The target, DCDC2 protein from Branchiostoma (possibly a single domain): MSSLQAAQAVRTVHIHKNGDKFQDPKKFVVNQRQCPDMDTFLDEVTKKMGPTSRGPLRRIHTPNTGHQVPHLQDLQPGQHYVAAGNERFEKMK

The starting binder, a nanobody: QVQLVESGGGLVQAGGSLRLSCAASGFTFNVLGMYWYRQAPGKEREWVAAIIKKSGTLRYADSVKGRFTISRDNAKNTVYLQMNSLKPEDTAVYYCNVDERLPNGYVEDYWGQGTQVTVSA

In silico complex, binder last:
């Protein structure tokens, strides 16, 4: 395990709730030693930010293009992402 | 092939109860959760209740909290929605929904055909 990989095992990201122009994004610390996968992470995001009218948050999207981010290790430090329930991605302004 | 079949809908008077069932089959990957949604005429589909498979956490929309209970029977691979103290505003088609994480990491979801619930005053 490289020192760079060890440094990136703990990182902070900013999560926006899809379609919610009134709620500010929230910071989350991603520690992959404590949080092994995306589904565990999204359960925590749902607890903190609440569900949408379409339910618990189950997908993470890139903010500009709306690509689904499939794996927790793909989240980059300092970056902004959009969490969505069972609805289509809505581009942020 | 994933299949979801809802049953148990019907006509009931306000204050009454119904129990919806969703029989699920054909899953080959990692099921993430089981959900109930509803859609009233002229309105968008809305979430009602969820079971998160991994944690067992139960979640409810505010409009049904305290009146509806989601549960499952793993032996029958069936999810239930017990609806008590029904109100006319609960009138809707109720849908079962399940999501799973595919091997490539993407989430897919599946829907049943729905079952009509009508609550008369």
């Amino acid at each position: 395990m490289s020192s760079l990989q060890a440094a990136q095992a703990v990182r902070t990201v900013h999560i926006h709730k899809n379609g919610d122009k009134f709620q500010d994004p929230k910071k989350f610390v991603v520690n992959q030693r404590q949080c092994p996968d995306m589904d565990t992470f999204l359960d925590e995001v749902t607890k903190k930010m609440g569900p949408t009218s379409r339910g618990p948050l189950r997908r993470i999207h890139t903010p500009n293009t709306g690509h689904q981010v499939p794996h927790l290790q793909d989240l980059q430090p300092g970056q902004h992402y959009v969490a969505a329930g069972n609805e289509r991605f809505e581009k942020m302004k | 092939q994933v299949q979801l079949v809802e049953s148990g809908g019907g006509l009931v008077q306000a204050g009454g109860s119904l129990r919806l069932s969703c029989a699920a089959s054909g899953f080959t990957f990692n099921v993430l959760g089981m959900y109930w949604y509803r859609q009233a005429p002229g309105k968008e589909r809305e979430w009602v209740a969820a079971i998160i498979k991994k944690s067992g956490t139960l979640r409810y929309a505010d409009s049904v909290k305290g009146r509806f209970t989601i549960s499952r029977d793993n032996a029958k691979n069936t999810v239930y929605l017990q609806m008590n103290s029904l109100k006319p505003e609960d009138t809707a088609v109720y849908y079962c929904n399940v999501d799973e994480r595919l091997p490539n990491g993407y989430v897919e979801d599946y829907w049943g055909q729905g079952t009509q619930v009508t609550v008369s005053a």

The target's site includes a helix bearing acidic D39 and D43, a loop containing R54 and P56, the basic strand residues R58 and R59, and loop residues Q68, P70, H71 and N86. Numbering is sequential along each chain, and residues belong to the binder unless assigned to the target.

All structures and outcomes here come from computation, not from an assay. Each variant is compared with the template, the best design so far.

## Variant 1

What happens with Y35->I in CDR1, I52->K in CDR2 and V107->Y in CDR3?

Result: Predicted binding is weaker. K52 gains a salt bridge to target D43, but positions 35 and 52 both let go of target P56. Y107 trades a hydrogen bond with target Q68 for one with target R58, and polar contacts disappear elsewhere. No single swap can be blamed.

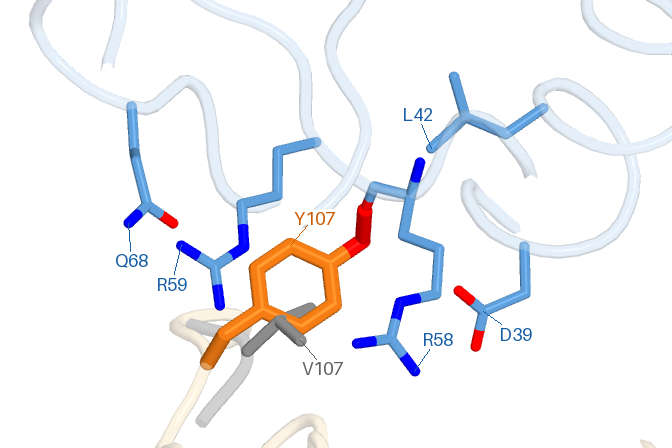
V107->Y, with the old side chain gray, the new one orange, and target D39, L42, R58, R59 and Q68 blue. Each close-up shows one of several predicted models, with close polar atoms joined by dashes; the text follows the consensus of the predictions, so the two can differ.

## Variant 2

How do N30->L and Y35->F in CDR1 fare with I52->L?

Result: The predicted effect is neutral. F35 preserves the ring's packing against target P56 and R58, suggesting that the hydroxyl is dispensable. L52 shifts from target P56 to D43, and L30 makes no lasting contact.

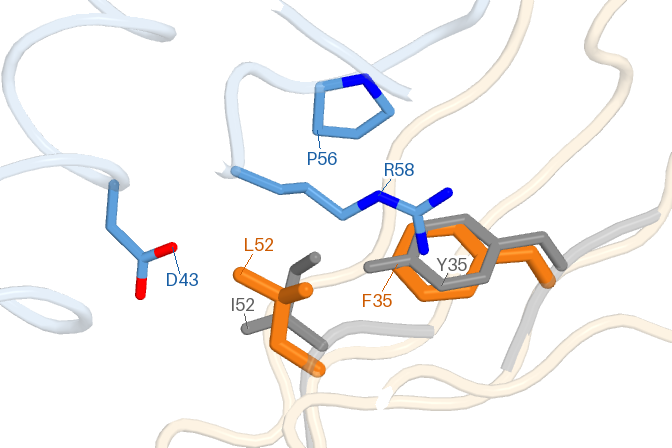
Y35->F and I52->L with target D43, P56 and R58.

## Variant 3

What does Y35->Q do alone?

Result: The calculation has no clear preference. Glutamine replaces packing against target P56 and R58 with a hydrogen bond to that arginine, which may compensate for the missing ring.

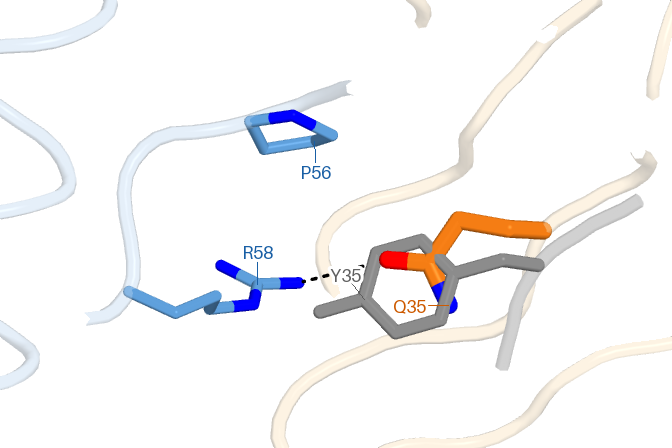
Y35->Q beside target P56 and R58.

## Variant 4

What if Y35->R joins the CDR3 swaps Y106->F and D109->S?

Result: The set is strongly disfavored by the calculation. No reliable pose emerges. Repulsion between R35 and target R58 is plausible, but its share cannot be separated from the other swaps.

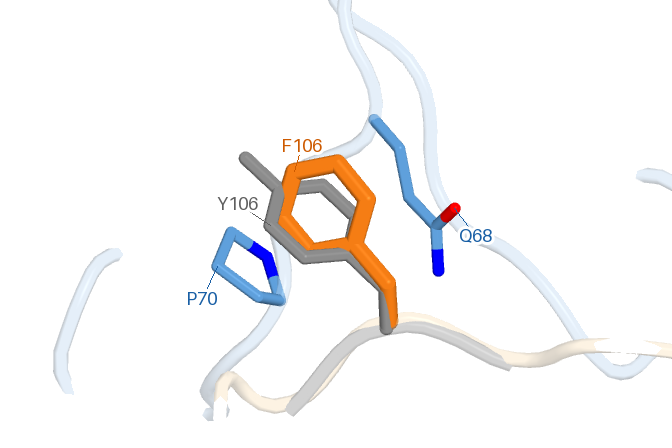
Y106->F near target Q68 and P70.

## Variant 5

How does the binder respond to R101->F, G105->A and D109->Y, all in CDR3?

Result: Predicted binding is much weaker. The binder cannot be placed with confidence. Phenylalanine cannot reproduce R101's salt bridge to target D39, which is one possible contributor.

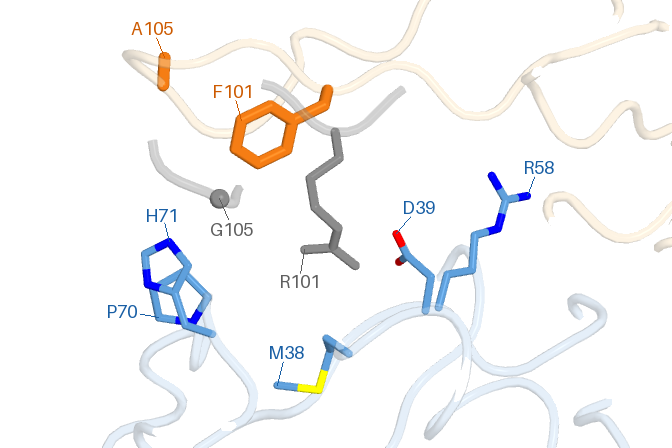
R101->F and G105->A, overlaid on the template's pose, with target M38, D39, R58, P70 and H71.

## Variant 6

What follows from D109->G alone?

Result: Predicted binding is about the same. A salt bridge to target R59 and a hydrogen bond to target N86 vanish, so these links appear to contribute little overall.

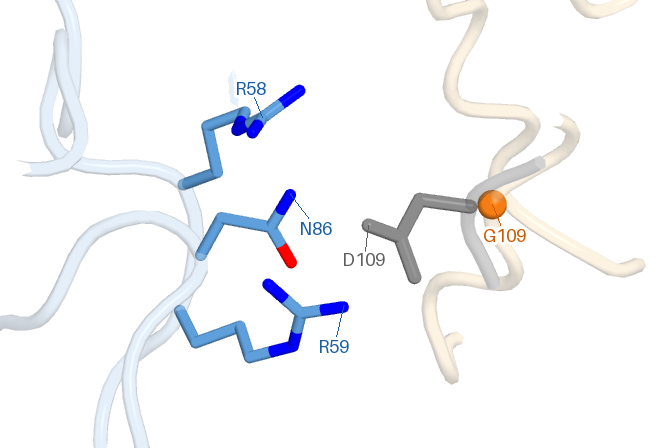
D109->G with target R58, R59 and N86.

## Variant 7

What is the effect of G105->R?

Result: The predicted effect is negative. Glycine grazes target Q68, P70 and H71, whereas arginine finds no steady partner. W47, K54 and R101 also lose contacts, suggesting that a large side chain here disturbs how the binder sits.

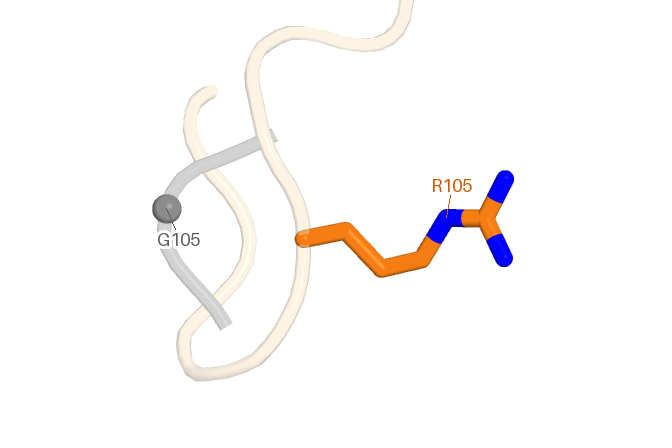
G105->R, with the template overlaid on the variant's pose and no target residue near enough to draw.

## Variant 8

How does Y106->S compare?

Result: It is computed to be about neutral. Tyrosine lies against target Q68 and P70, while serine only brushes the glutamine. The ring's packing seems expendable in this template.

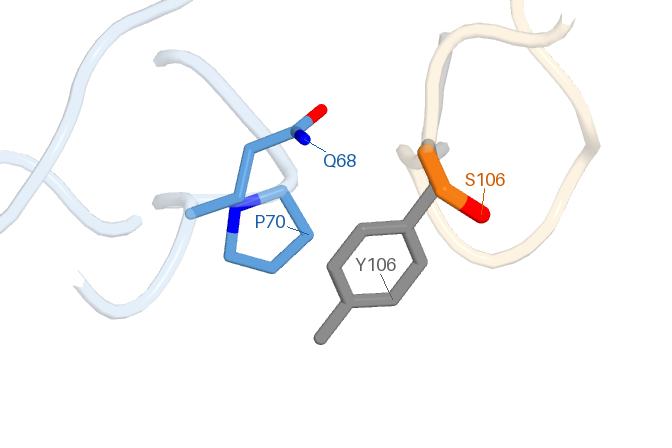
Y106->S beside target Q68 and P70.

## Variant 9

What does V107->L do?

Result: Predicted binding is stronger, and this variant becomes the template. Leucine keeps valine's packing against target R59 and also reaches target R58, although hydrogen bonds to target Q68 and, elsewhere, T40 are lost. The longer side chain probably covers the arginines' hydrocarbon stems better. Y107 reaches both too, but accompanying swaps obscure its effect in variant 1.

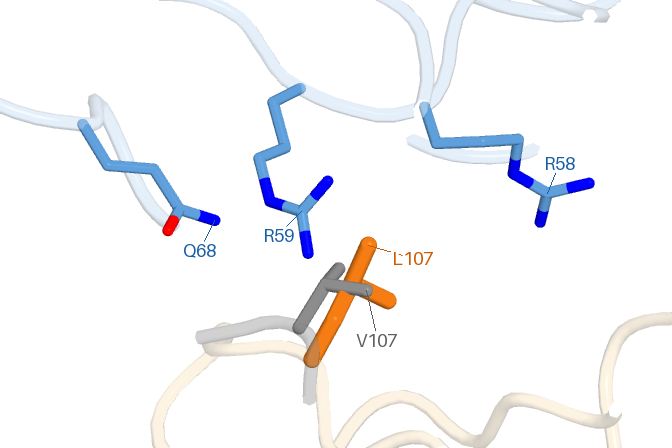
V107->L with target R58, R59 and Q68.

## Variant 10

What comes of S55->Y in CDR2 with P103->R and D109->N in CDR3?

Result: The combination is computed to be unfavorable. Positions 55 and 103 lose faint contacts with target D43 and H71 respectively, and N109 only skims target R59 and N86. Such small changes do not clearly explain the decline.

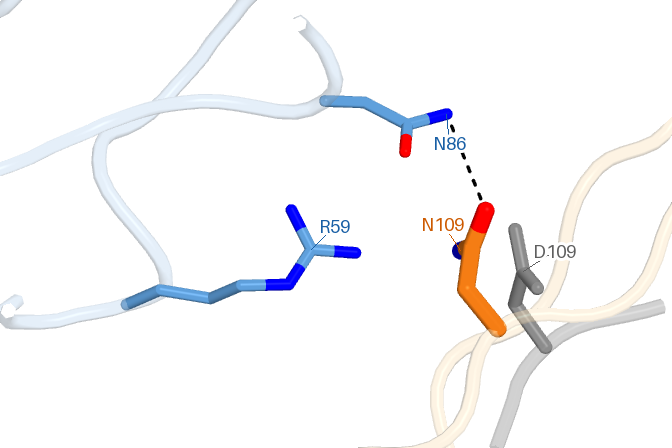
D109->N near target R59 and N86.

## Variant 11

How does D99->L in CDR3 fare?

Result: It is inferior by the score. Leucine packs against target R58, which aspartate only brushes in this template, and D109 gains a salt bridge to it. However, Y35 loses its packing on that arginine, and A50 leaves target P56. An acid at 99 may suit this basic patch better and leave its neighbors undisturbed.

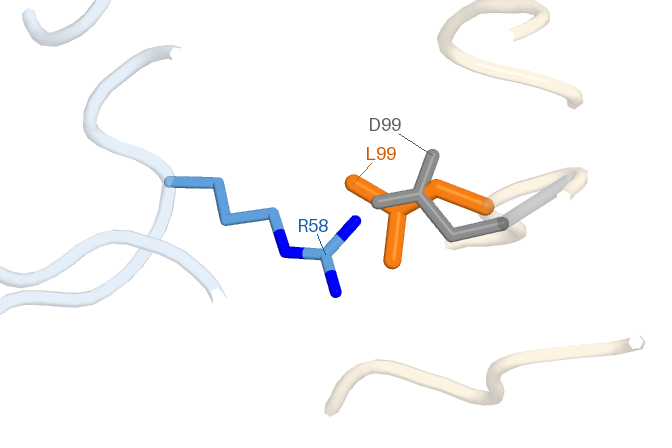
D99->L beside target R58.

## Variant 12

What does the charge reversal R101->D do?

Result: The predicted effect is strongly negative. In the template, R101 rests on target M38 and D39, forms a salt bridge with the latter and hydrogen-bonds to the backbone of target R58. Aspartate would put acid against acid, a likely reason that no dependable pose is found.

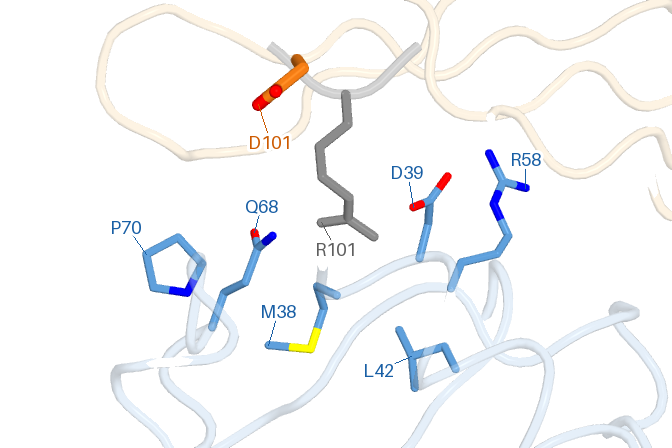
R101->D with target M38, D39, L42, R58, Q68 and P70.

## Variant 13

What happens with Y35->G?

Result: Predicted binding is far weaker. Packing against target P56 and R58 disappears with nothing in its place. Since phenylalanine and glutamine are tolerated, this position seems to need a side chain that engages the patch, though not necessarily a ring.

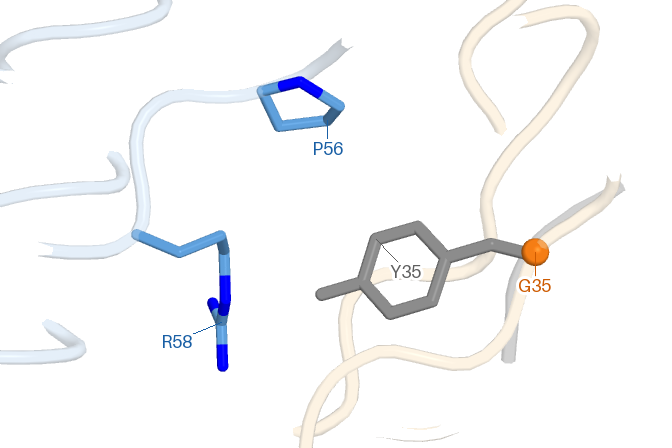
Y35->G near target P56 and R58.

## Variant 14

How does T57->S in CDR2 compare?

Result: The swap is favored by the calculation and joins L107 in the template. Both residues make only glancing contact with target D43, and binder R59 loses its packing on target T46. The contacts do not explain the gain.

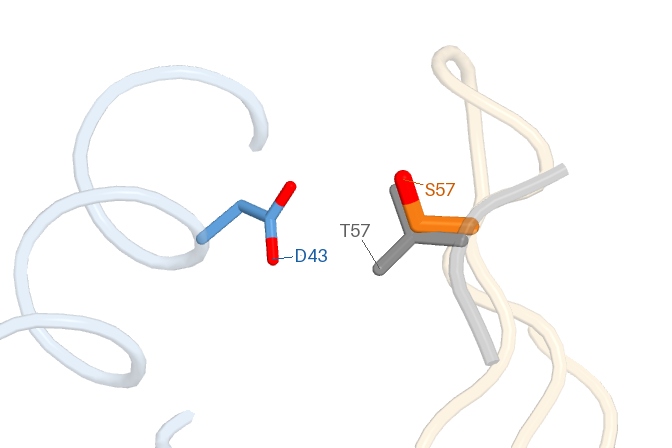
T57->S beside target D43.

## Variant 15

What do D99->L, G105->L and Y106->L do together?

Result: They are computed to be highly unfavorable. The pose is uncertain, but leucine cannot keep the salt bridge that D99 now makes with target R58. Single swaps at 99 and 105 are also disfavored, so both positions may contribute.

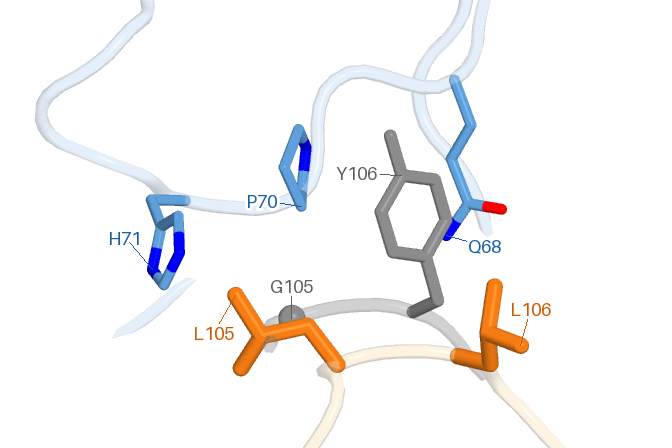
G105->L and Y106->L with target Q68, P70 and H71.

## Variant 16

What about P103->R, G105->D and Y106->V?

Result: This variant is far inferior by the score. D105 gains packing on target P70 and H71 and a hydrogen bond to the histidine, while R103 and V106 make little or no contact. R101 loses its hold on target M38 and the target R58 backbone, which may outweigh the local gains.

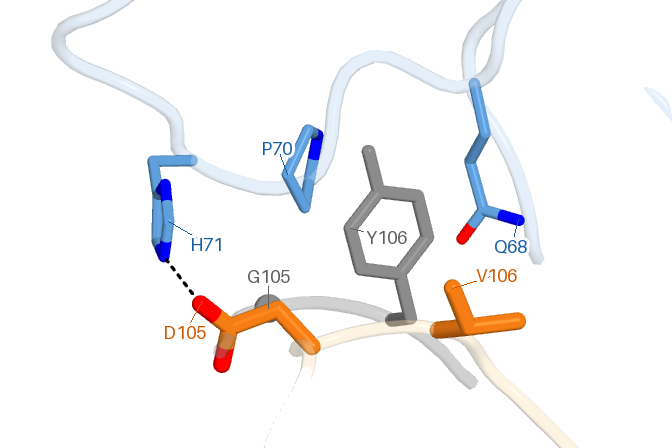
G105->D and Y106->V near target Q68, P70 and H71.

## Variant 17

What does I52->K do by itself?

Result: Predicted binding is essentially unchanged. Position 52 loses its packing on target D43 and P56, and K53 loses its salt bridge to target D39. Binder R59 may compensate by settling against target T46 and P56, away from the like charge of target K47.

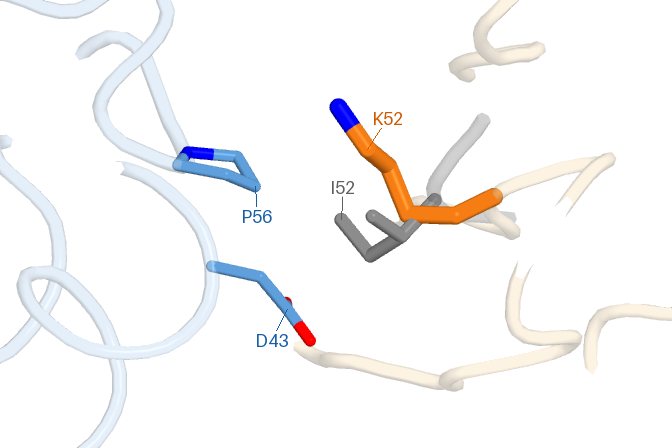
I52->K with target D43 and P56.

## Variant 18

How does D109->W fare?

Result: It is about level by the score. Tryptophan exchanges a hydrogen bond to target N86 for packing across target R58, R59 and N86. G105 gains a backbone hydrogen bond to target Q68, while E44 loses its salt bridge to target R54. These changes may cancel.

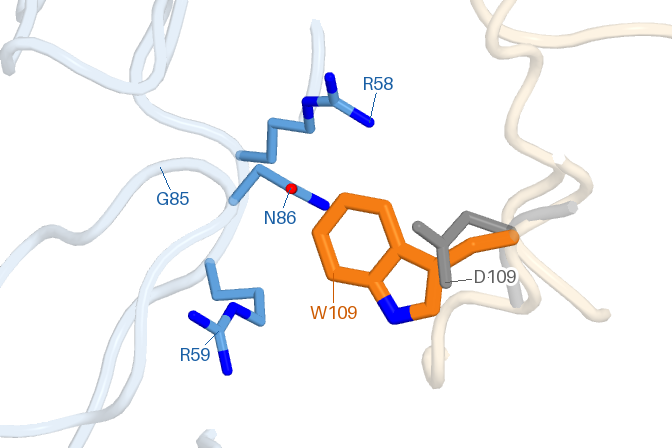
D109->W beside target R58, R59, G85 and N86.

## Variant 19

What follows from L32->F in CDR1, S55->T in CDR2 and N104->S in CDR3?

Result: The predicted effect is positive, and all three swaps enter the template. Where S55 merely grazes target D43, T55 hydrogen-bonds to it and packs against target T40 and D43. S57 also gains a hydrogen bond to that aspartate, and K54 meets target D39, though D109 loses its bond to target N86. Position 32 still lacks steady contact, and 104 keeps its backbone bond to target H71. A closer fit between CDR2 and the helix is a plausible cause, but no swap is isolated.

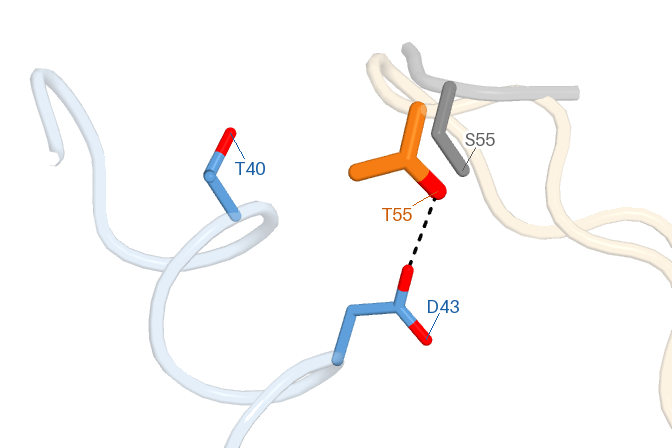
S55->T with target T40 and D43.

## What the predictions favor

The overall best design carries L32->F, S55->T, T57->S, N104->S and V107->L. Its modelled interface is confident, and its predicted binding is far stronger than the starting design's.

Its sequence: QVQLVESGGGLVQAGGSLRLSCAASGFTFNVFGMYWYRQAPGKEREWVAAIIKKTGSLRYADSVKGRFTISRDNAKNTVYLQMNSLKPEDTAVYYCNVDERLPSGYLEDYWGQGTQVTVSA

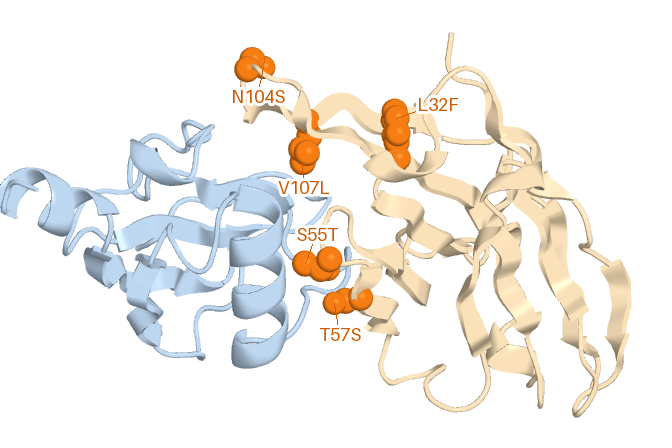
The whole final complex, with the target pale blue, the binder pale orange and side chains that differ from the start as orange spheres.

Against the target's acidic helix, the predictions favor positive charges and small hydroxyl-bearing side chains. R101 and K53 pair with target D39, while binder R59, T55 and S57 engage target D43. Framework residues Y37, E44, R45 and W47 hold the loop around target R54, although no swap tests them.

Around target P56, R58 and R59, the calculation favors a ring or a neutral hydrogen-bonding side chain at 35, aspartate at 99 and leucine at 107. Positions 52, 106 and 109 tolerate the single swaps tried.

The predictions argue against an acid at 101, glycine at 35 and leucine at 99. They also favor keeping G105, since every variant replacing it is disfavored, though only arginine is tested alone. A new local contact is best judged alongside what the rest of the interface gives up.